The target is a helix-turn-helix type 11 domain-containing protein from Candidatus Woesearchaeota.

Target sequence: MGQRDIIDFLKRSRSKWFNASEIASKLNLSVGSVLACLRRLRKSKLIDFRSQMTKAGMVYKNVFVYKFRKPK

Starting minibinder sequence: HKEYTVILYMKDDNVTLTPKAKKYDKEVKKALKIAKEIAKALLKALDDPSVKFDPEAIVEKLKKEFGKAKFSLSFEEDSKGKRIKIEKD

Modelled complex:
């Protein structure tokens, strides 16, 4: 249920990056379950991953975002 | 104005360095060391749900090594591999 649903969701929006909270909300899943599946999908090289950390005013932001990886 | 950019390539969970700096001075060597530590911390956090990626610890390390200089840090993983980018203004 979870891993297939997540990869299918990402395939439907191939050009877009999503964070784990967005995926969880769209699929009505817990964020923890989504993170576990994203880790497996990342290790299977099925998704792209990006993170960036910068200072925004007085706080530092770090965003992990995921996207469907195009086949070769 | 950027003083330097360090790009760190990671292959097979190993960190391989390919800096774009024109020379390896003291600051570039410090940036490389920090990039290596950040890469290790990020990989730990991605692979272990109980491990937290801590932006504040990274900031404190950067302050100790470079003072109050402004930094941008990014990590990317795609079909071309893993990259860490540190830029200093």
């Amino acid at each position: 249920m979870g891993q297939r649903d997540i990869i299918d969701f990402l395939k439907r929006s191939r050009s877009k990056w999503f964070n784990a909270s967005e995926i969880a909300s769209k699929l009505n899943l817990s964020v923890g379950s989504v993170l576990a599946c994203l880790r497996r999908l990342r290790k299977s090289k099925l998704i792209d991953f990006r993170s960036q950390m910068t200072k925004a005013g007085m706080v530092y932001k770090n965003v992990f975002v995921y996207k469907f990886r195009k086949p070769k | 104005h950027k003083e330097y950019t360090v790009i760190l390539y990671m292959k097979d969970d190993n960190v391989t360095l390919t800096p774009k700096a024109k020379k390896y001075d003291k600051e570039v060597k410090k940036a490389l060391k920090i990039a290596k530590e950040i890469a290790k911390a990020l990989l730990k956090a991605l692979d272990d749900p109980s491990v937290k990626f801590d932006p504040e610890a990274i900031v404190e390390k950067l302050k100790k090594e470079f003072g109050k200089a402004k930094f941008s840090l990014s990590f990317e993983e795609d079909s071309k591999g893993k990259r860490i980018k540190i830029e200093k203004d």

Every structure and binding outcome described here comes from computational prediction, not from measurement.

## Phe53→Lys

The Phe53→Lys variant should bind the target about as well as the starting design. Phe53, in a binder loop, rests against the target's Asn62 and Phe64, whereas lysine finds no steady partner. The pose shifts, and the binder's Pro55 and Glu56 pick up contacts around target Val63 and Phe64, which may offset those lost there and elsewhere. The starting sequence remains the working design.

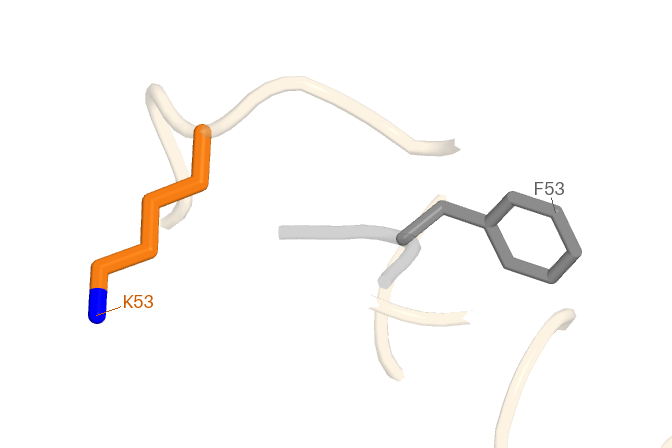
Phe53→Lys with the old binder laid onto the new pose, the old side chain gray and the new one orange; target residues, blue in other close-ups, are too distant to be drawn. These views use one predicted model apiece and draw its polar contacts as dashes; a bond that most other predictions lack is treated as absent in the text.

## Glu77→Phe

Glu77→Phe appears detrimental to predicted binding and is not kept. Glu77, in the binder's third strand, forms a salt bridge with target Arg42 and both touches and pairs backbones with target Phe49. The variant cannot be placed on the target with confidence, plausibly because an aromatic ring adds bulk while leaving the arginine without this countercharge.

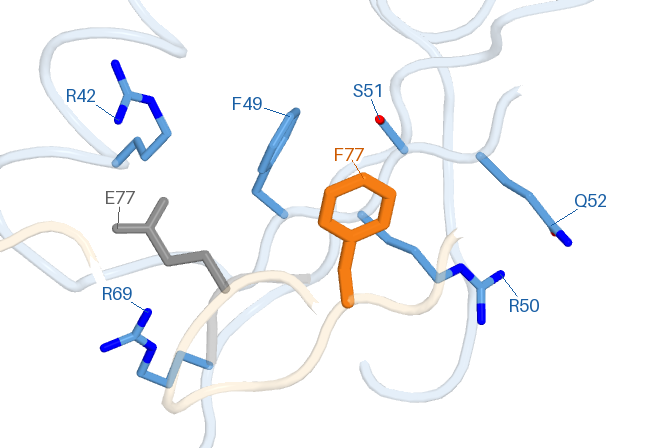
Glu77→Phe laid onto the earlier pose, with target Arg42, Phe49, Arg50, Ser51, Gln52 and Arg69.

## Asp47→Ala

Asp47→Ala is a predicted loss for binding and is set aside. From the binder's first helix, Asp47 forms salt bridges with target Arg42 and Lys43 and a backbone hydrogen bond to Arg39. Alanine has no carboxylate to offer this basic helix, which may be why no reliable complex emerges.

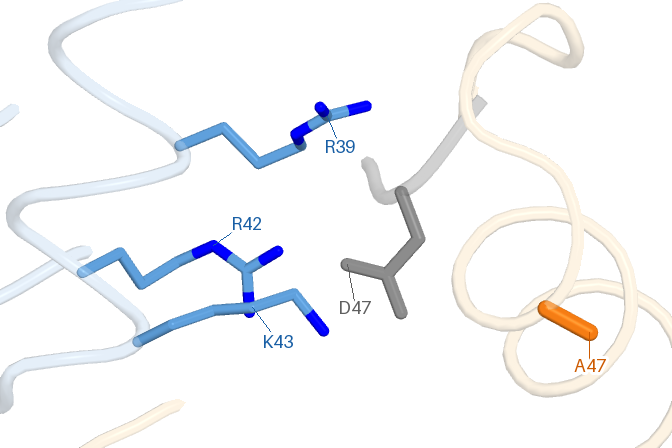
Asp47→Ala laid onto the earlier pose, with target Arg39, Arg42 and Lys43.

## Asp47→Tyr

The Asp47→Tyr variant is modelled as a weaker binder than the working design, which stands. Its placement on the target is uncertain. Tyrosine can form hydrogen bonds, but a large neutral ring seems a poor substitute for aspartate's salt bridges to target Arg42 and Lys43.

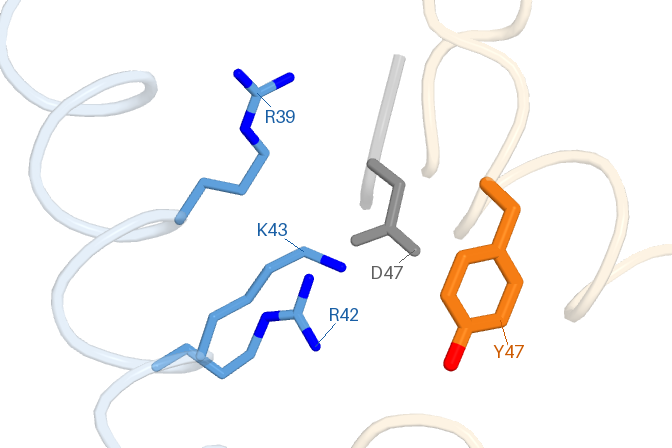
Asp47→Tyr laid onto the earlier pose, with target Arg39, Arg42 and Lys43.

## Ser79→Pro

In the predictions, Ser79→Pro appears to compromise binding, and serine is retained. Ser79 lies in the loop after the binder's third strand and only grazes target Asp48 and Arg69, yet the variant has no dependable pose. Such light contacts explain little, although proline could distort the backbone at the end of the pairing strand.

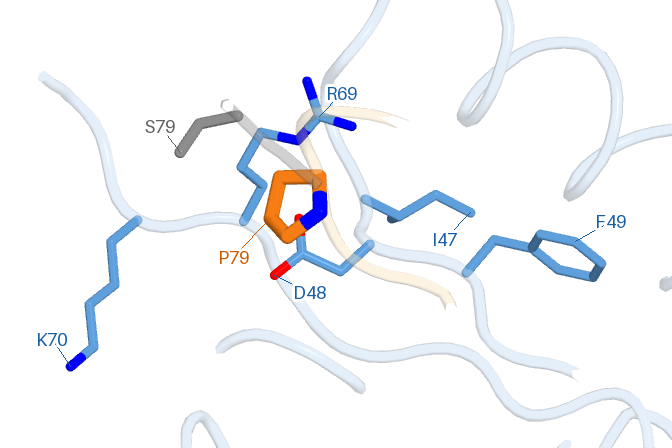
Ser79→Pro laid onto the earlier pose, with target Ile47, Asp48, Phe49, Arg69 and Lys70.

## Asp47→Lys

The computed interaction between the target and the Asp47→Lys variant suffers, so the mutation is dropped. No convincing binding mode is found. Lysine puts a positive charge where aspartate paired with target Arg42 and Lys43, probably turning attraction into repulsion.

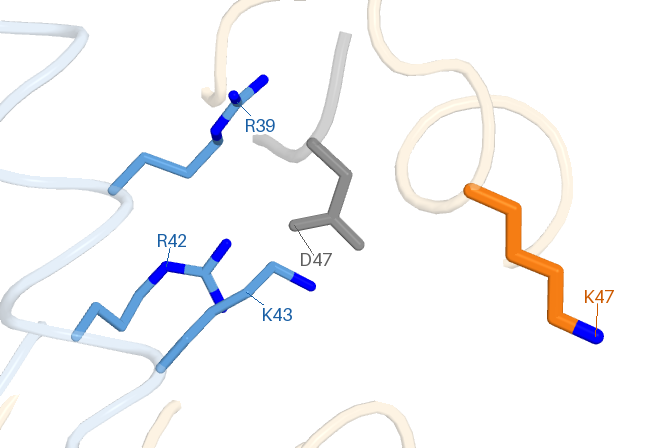
Asp47→Lys laid onto the earlier pose, with target Arg39, Arg42 and Lys43.

## Ser74→Ile

The Ser74→Ile variant should bind the target more tightly than the working design, and it takes over that role. On the binder's third strand, serine touches only target Gln52, while isoleucine reaches Arg50 as well. Its branched hydrocarbon suits a strand and can lie along the aliphatic stems of these polar residues, a likely source of the gain. Elsewhere, binder Ile38 meets target Met53, and binder Asp47 loses its backbone hydrogen bond to Arg39.

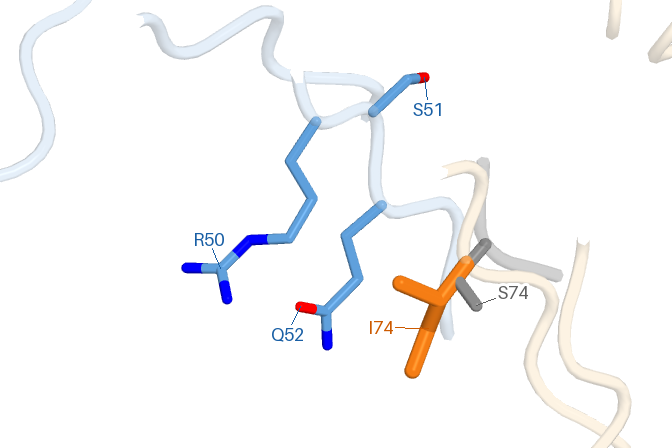
Ser74→Ile with target Arg50, Ser51 and Gln52.

## Ser79→Tyr

Ser79→Tyr appears detrimental to modelled binding and is not adopted. The binder's serine merely brushes target Asp48, Arg69 and Lys72, but with tyrosine the complex can no longer be predicted confidently. Taken with the proline result, this suggests that the loop needs a small residue that leaves its backbone free.

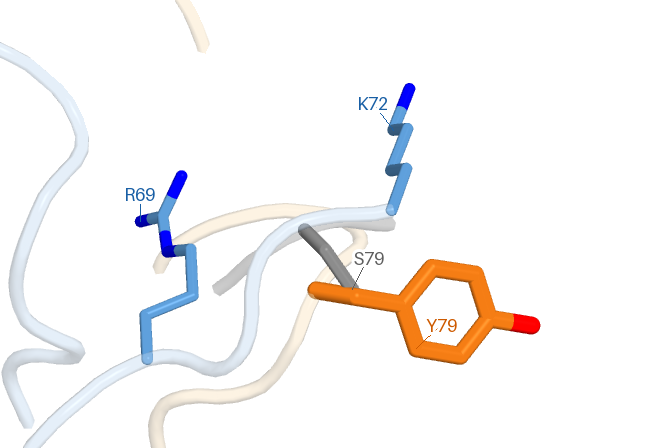
Ser79→Tyr laid onto the earlier pose, with target Arg69 and Lys72.

## Lys70→Asp

Lys70→Asp is a predicted gain for binding and joins the working design. Lysine, in the loop before the binder's third strand, makes no lasting contact. Aspartate sits against target Lys55 and Ala56, forms a salt bridge with Lys55 and hydrogen-bonds to the backbone of Gly57. Binder Ala69 and Phe71 also engage Lys55. A short hydrogen-bond acceptor seems to suit this end of the target's strand better than a long cation.

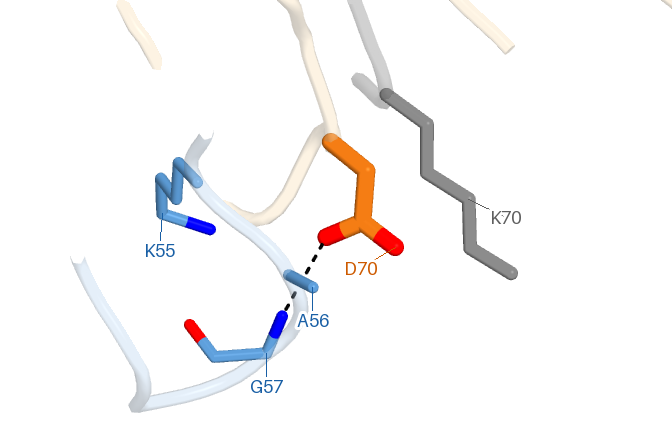
Lys70→Asp with target Lys55, Ala56 and Gly57.

## Asp70→Asn

The Asp70→Asn variant is predicted to bind much like the working design, so aspartate stays. Asparagine keeps the contact with target Ala56 and the hydrogen bond to Gly57 but gives up Lys55, and binder Ile38 parts from target Met53. The salt bridge thus seems dispensable. The earlier gain may owe more to the Gly57 hydrogen bond, or to removing a positive charge.

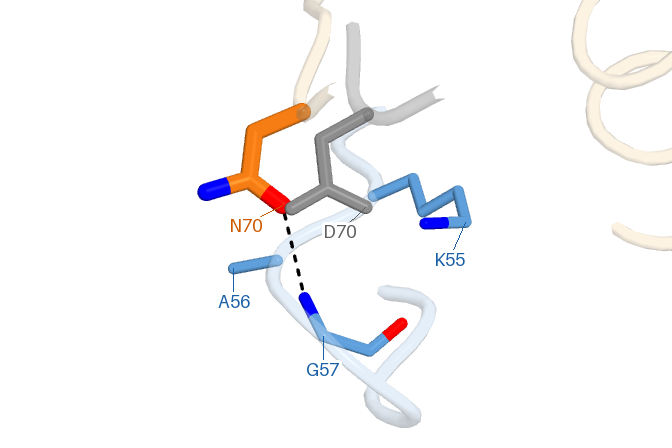
Asp70→Asn with target Lys55, Ala56 and Gly57.

## Glu56→Asp

Glu56→Asp appears neutral for computed binding and is not carried forward. Glutamate, in the binder's second helix, leans on target Tyr60, a contact the shorter aspartate does not hold. Binder Lys63 meets Tyr60 instead, and binder Phe53 and Ile58 touch target Met53, so the loss is either minor or compensated.

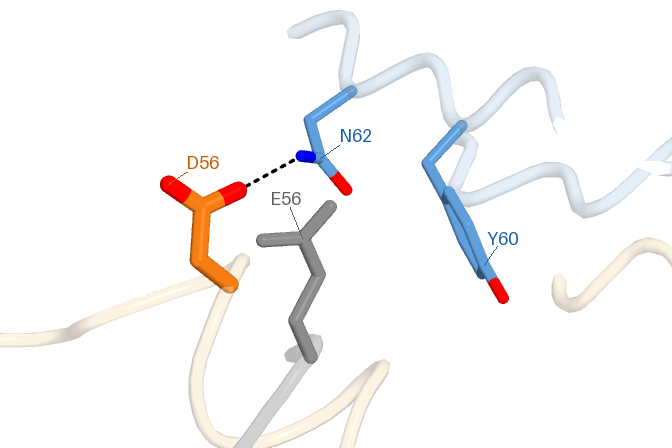
Glu56→Asp with target Tyr60 and Asn62.

## Lys68→Asp

The modelled interaction between the target and the Lys68→Asp variant benefits, making it the new working design. In the binder loop that also carries Asp70, a backbone hydrogen bond to target Lys55 gives way to a salt bridge with that residue. Replacing a like charge with an opposite one probably helps. The gain comes despite the loss of other contacts, including the salt bridge from binder Asp47 to target Arg42.

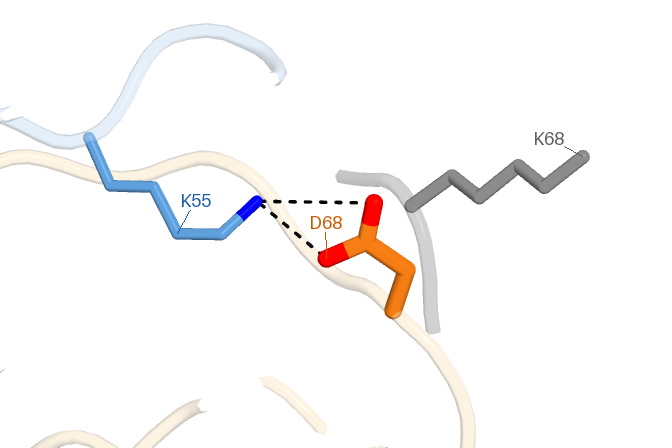
Lys68→Asp with target Lys55.

## Ala69→Ser

The Ala69→Ser variant should bind the target less tightly than the working design, which keeps its alanine. Both residues hydrogen-bond to target Lys55 through the binder's loop backbone, so the hydroxyl adds no contact. Farther away, binder Asp47 regains its salt bridge to target Arg42, while backbone hydrogen bonds from the first helix to Arg39 and Arg42 disappear. These mixed changes do not clearly account for the result.

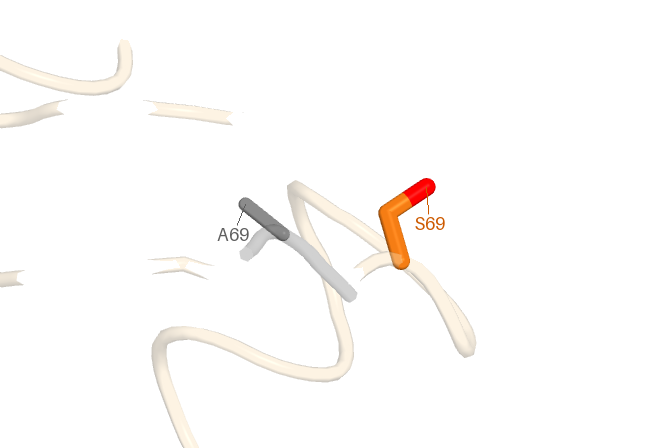
Ala69→Ser with the old binder laid onto the new pose and no target residue near enough to be drawn.

## Val59→Gln/Phe75→Ile

Val59→Gln/Phe75→Ile appears beneficial to predicted binding, and both mutations enter the working design. In the binder's second helix, Gln59 keeps valine's contact with target Tyr60 but not with Lys55. In the third strand, Ile75 preserves backbone pairing with target Ser51 but loses the contact with Phe49, which binder Leu42 now touches. Binder Asp47 trades its salt bridge with target Lys43 for one with Arg42, and binder Leu46 moves its backbone hydrogen bond from Arg42 to Arg39. The first helix may be settling more favorably, but neither mutation is tested alone, so neither can take the credit.

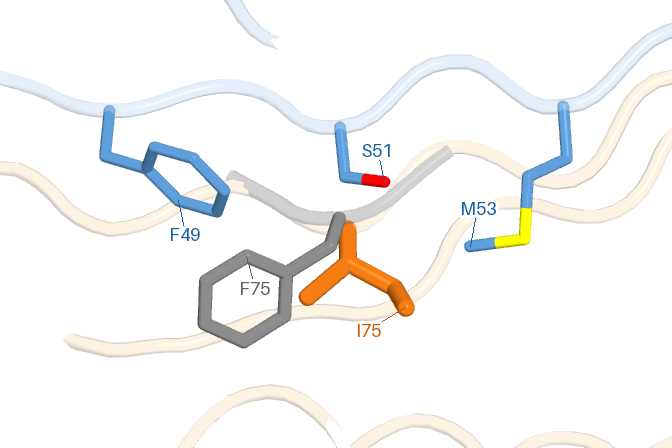
The Phe75→Ile mutation with target Phe49, Ser51 and Met53.

## Ala31→Gly

Ala31→Gly is a computed loss for binding and is discarded. Neither residue makes steady contact with the target from this site in the binder's first helix, but binder Leu46 loses its backbone hydrogen bond to target Arg39. Glycine favors helices less than alanine does and may loosen the one that presents Leu46 and Asp47.

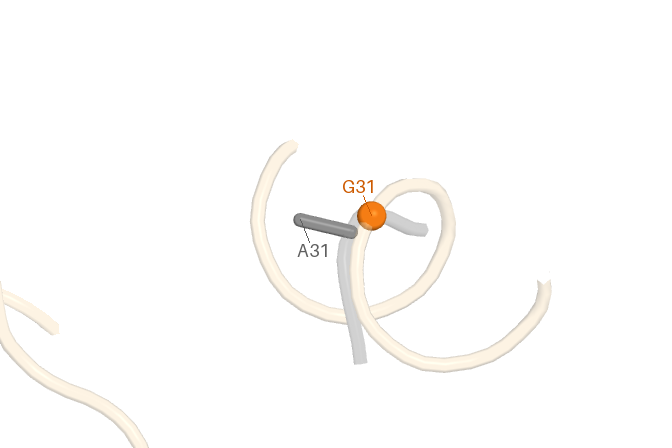
Ala31→Gly, with no target residue within drawing range.

## Asp47→Glu

The Asp47→Glu variant is predicted to be a far weaker binder than the working design, and aspartate is retained. Glutamate keeps the salt bridge to target Arg42 but lacks the backbone hydrogen bond that Asp47 now makes to Lys43. This small difference hardly explains so large a drop. Since alanine, tyrosine and lysine also fare worse, the site seems to require aspartate's short reach as well as its charge.

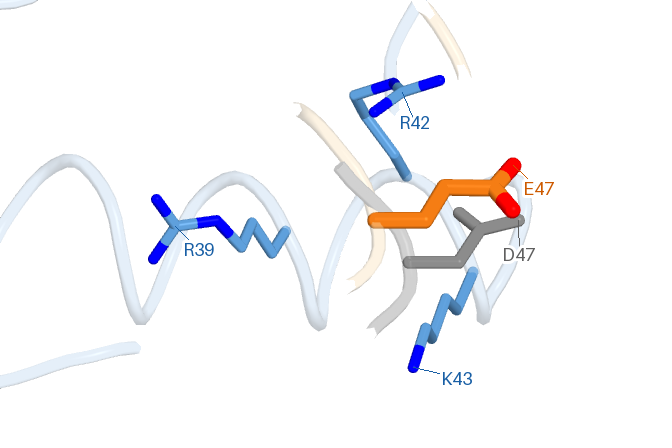
Asp47→Glu with target Arg39, Arg42 and Lys43.

## Leu8→Ile

In the models, Leu8→Ile appears to compromise binding and is not kept. Position 8, in the binder's first strand, has no steady target contact with either residue, so the contacts offer no explanation. Isoleucine's different branching might disturb the binder's own packing.

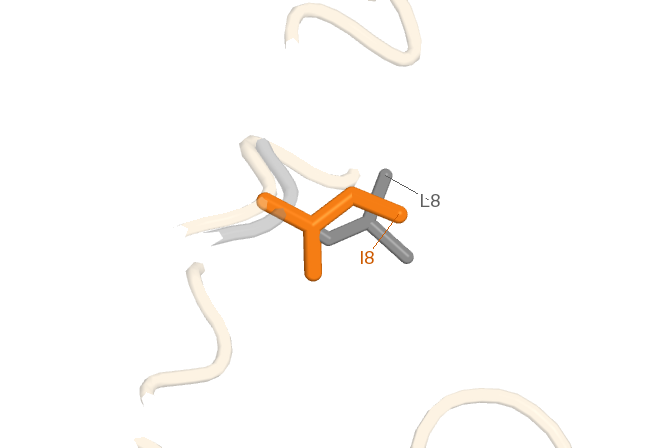
Leu8→Ile, with no target residue close enough to show.

## Leu46→Ile

The predicted interaction between the target and the Leu46→Ile variant suffers, and leucine stays. From the binder's first helix, Leu46 nestles against target Arg42 and Phe49 and makes a backbone hydrogen bond to Arg39. Isoleucine holds only Phe49, and neighboring Asp47 loses its hydrogen bond to target Lys43. Branching next to the backbone probably fits this end of the helix poorly, even with hydrophobicity unchanged.

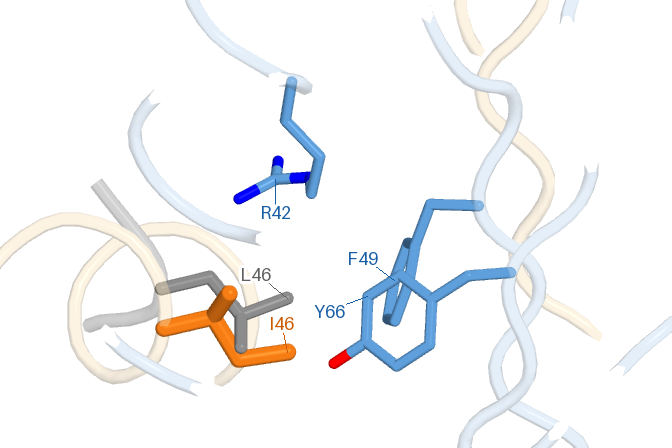
Leu46→Ile with target Arg42, Phe49 and Tyr66.

## The resulting design

The best design overall carries Val59→Gln/Lys68→Asp/Lys70→Asp/Ser74→Ile/Phe75→Ile. It is predicted to bind far better than the starting design, through a confidently modelled interface.

Final sequence: HKEYTVILYMKDDNVTLTPKAKKYDKEVKKALKIAKEIAKALLKALDDPSVKFDPEAIQEKLKKEFGDADFSLIIEEDSKGKRIKIEKD

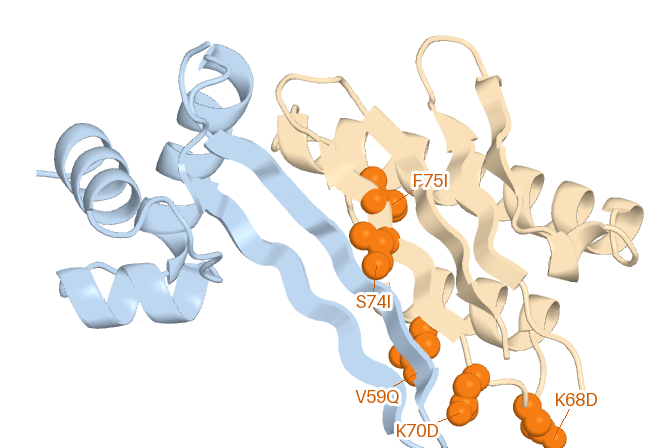
The final complex, with the target pale blue, the binder pale orange and the side chains that differ from the start as orange spheres.

The predictions favor a binder that pairs a strand with the target's Phe49 to Lys55 segment, here through the backbones of binder Phe71, Leu73, Ile75 and Glu77. Along this strand, they favor a branched hydrophobic residue at 74, lying over target Arg50 and Gln52, and glutamate at 77, facing Arg42. Binder Glu76 adds a salt bridge to Arg50. Nonpolar side chains cover the adjoining surface: binder Leu42 meets target Phe49 and Phe64, and binder Ile38, Leu62 and Leu73 surround target Met53.

At the target's basic helix, the models prefer leucine at binder position 46 and aspartate at 47, where even isoleucine and glutamate, respectively, are unfavorable. Near target Lys55 to Gly57, they prefer aspartate at binder position 68 and a short hydrogen-bond acceptor, aspartate or asparagine, at 70. Binder positions 53 and 56 tolerate the substitutions tried.

The predictions argue against lysine facing the target's basic residues, an aromatic ring at binder position 77, and proline or tyrosine at 79. They also favor leaving binder Leu8, Ala31 and Ala69 in place, since small changes there weaken modelled binding although these side chains have no evident role at the interface.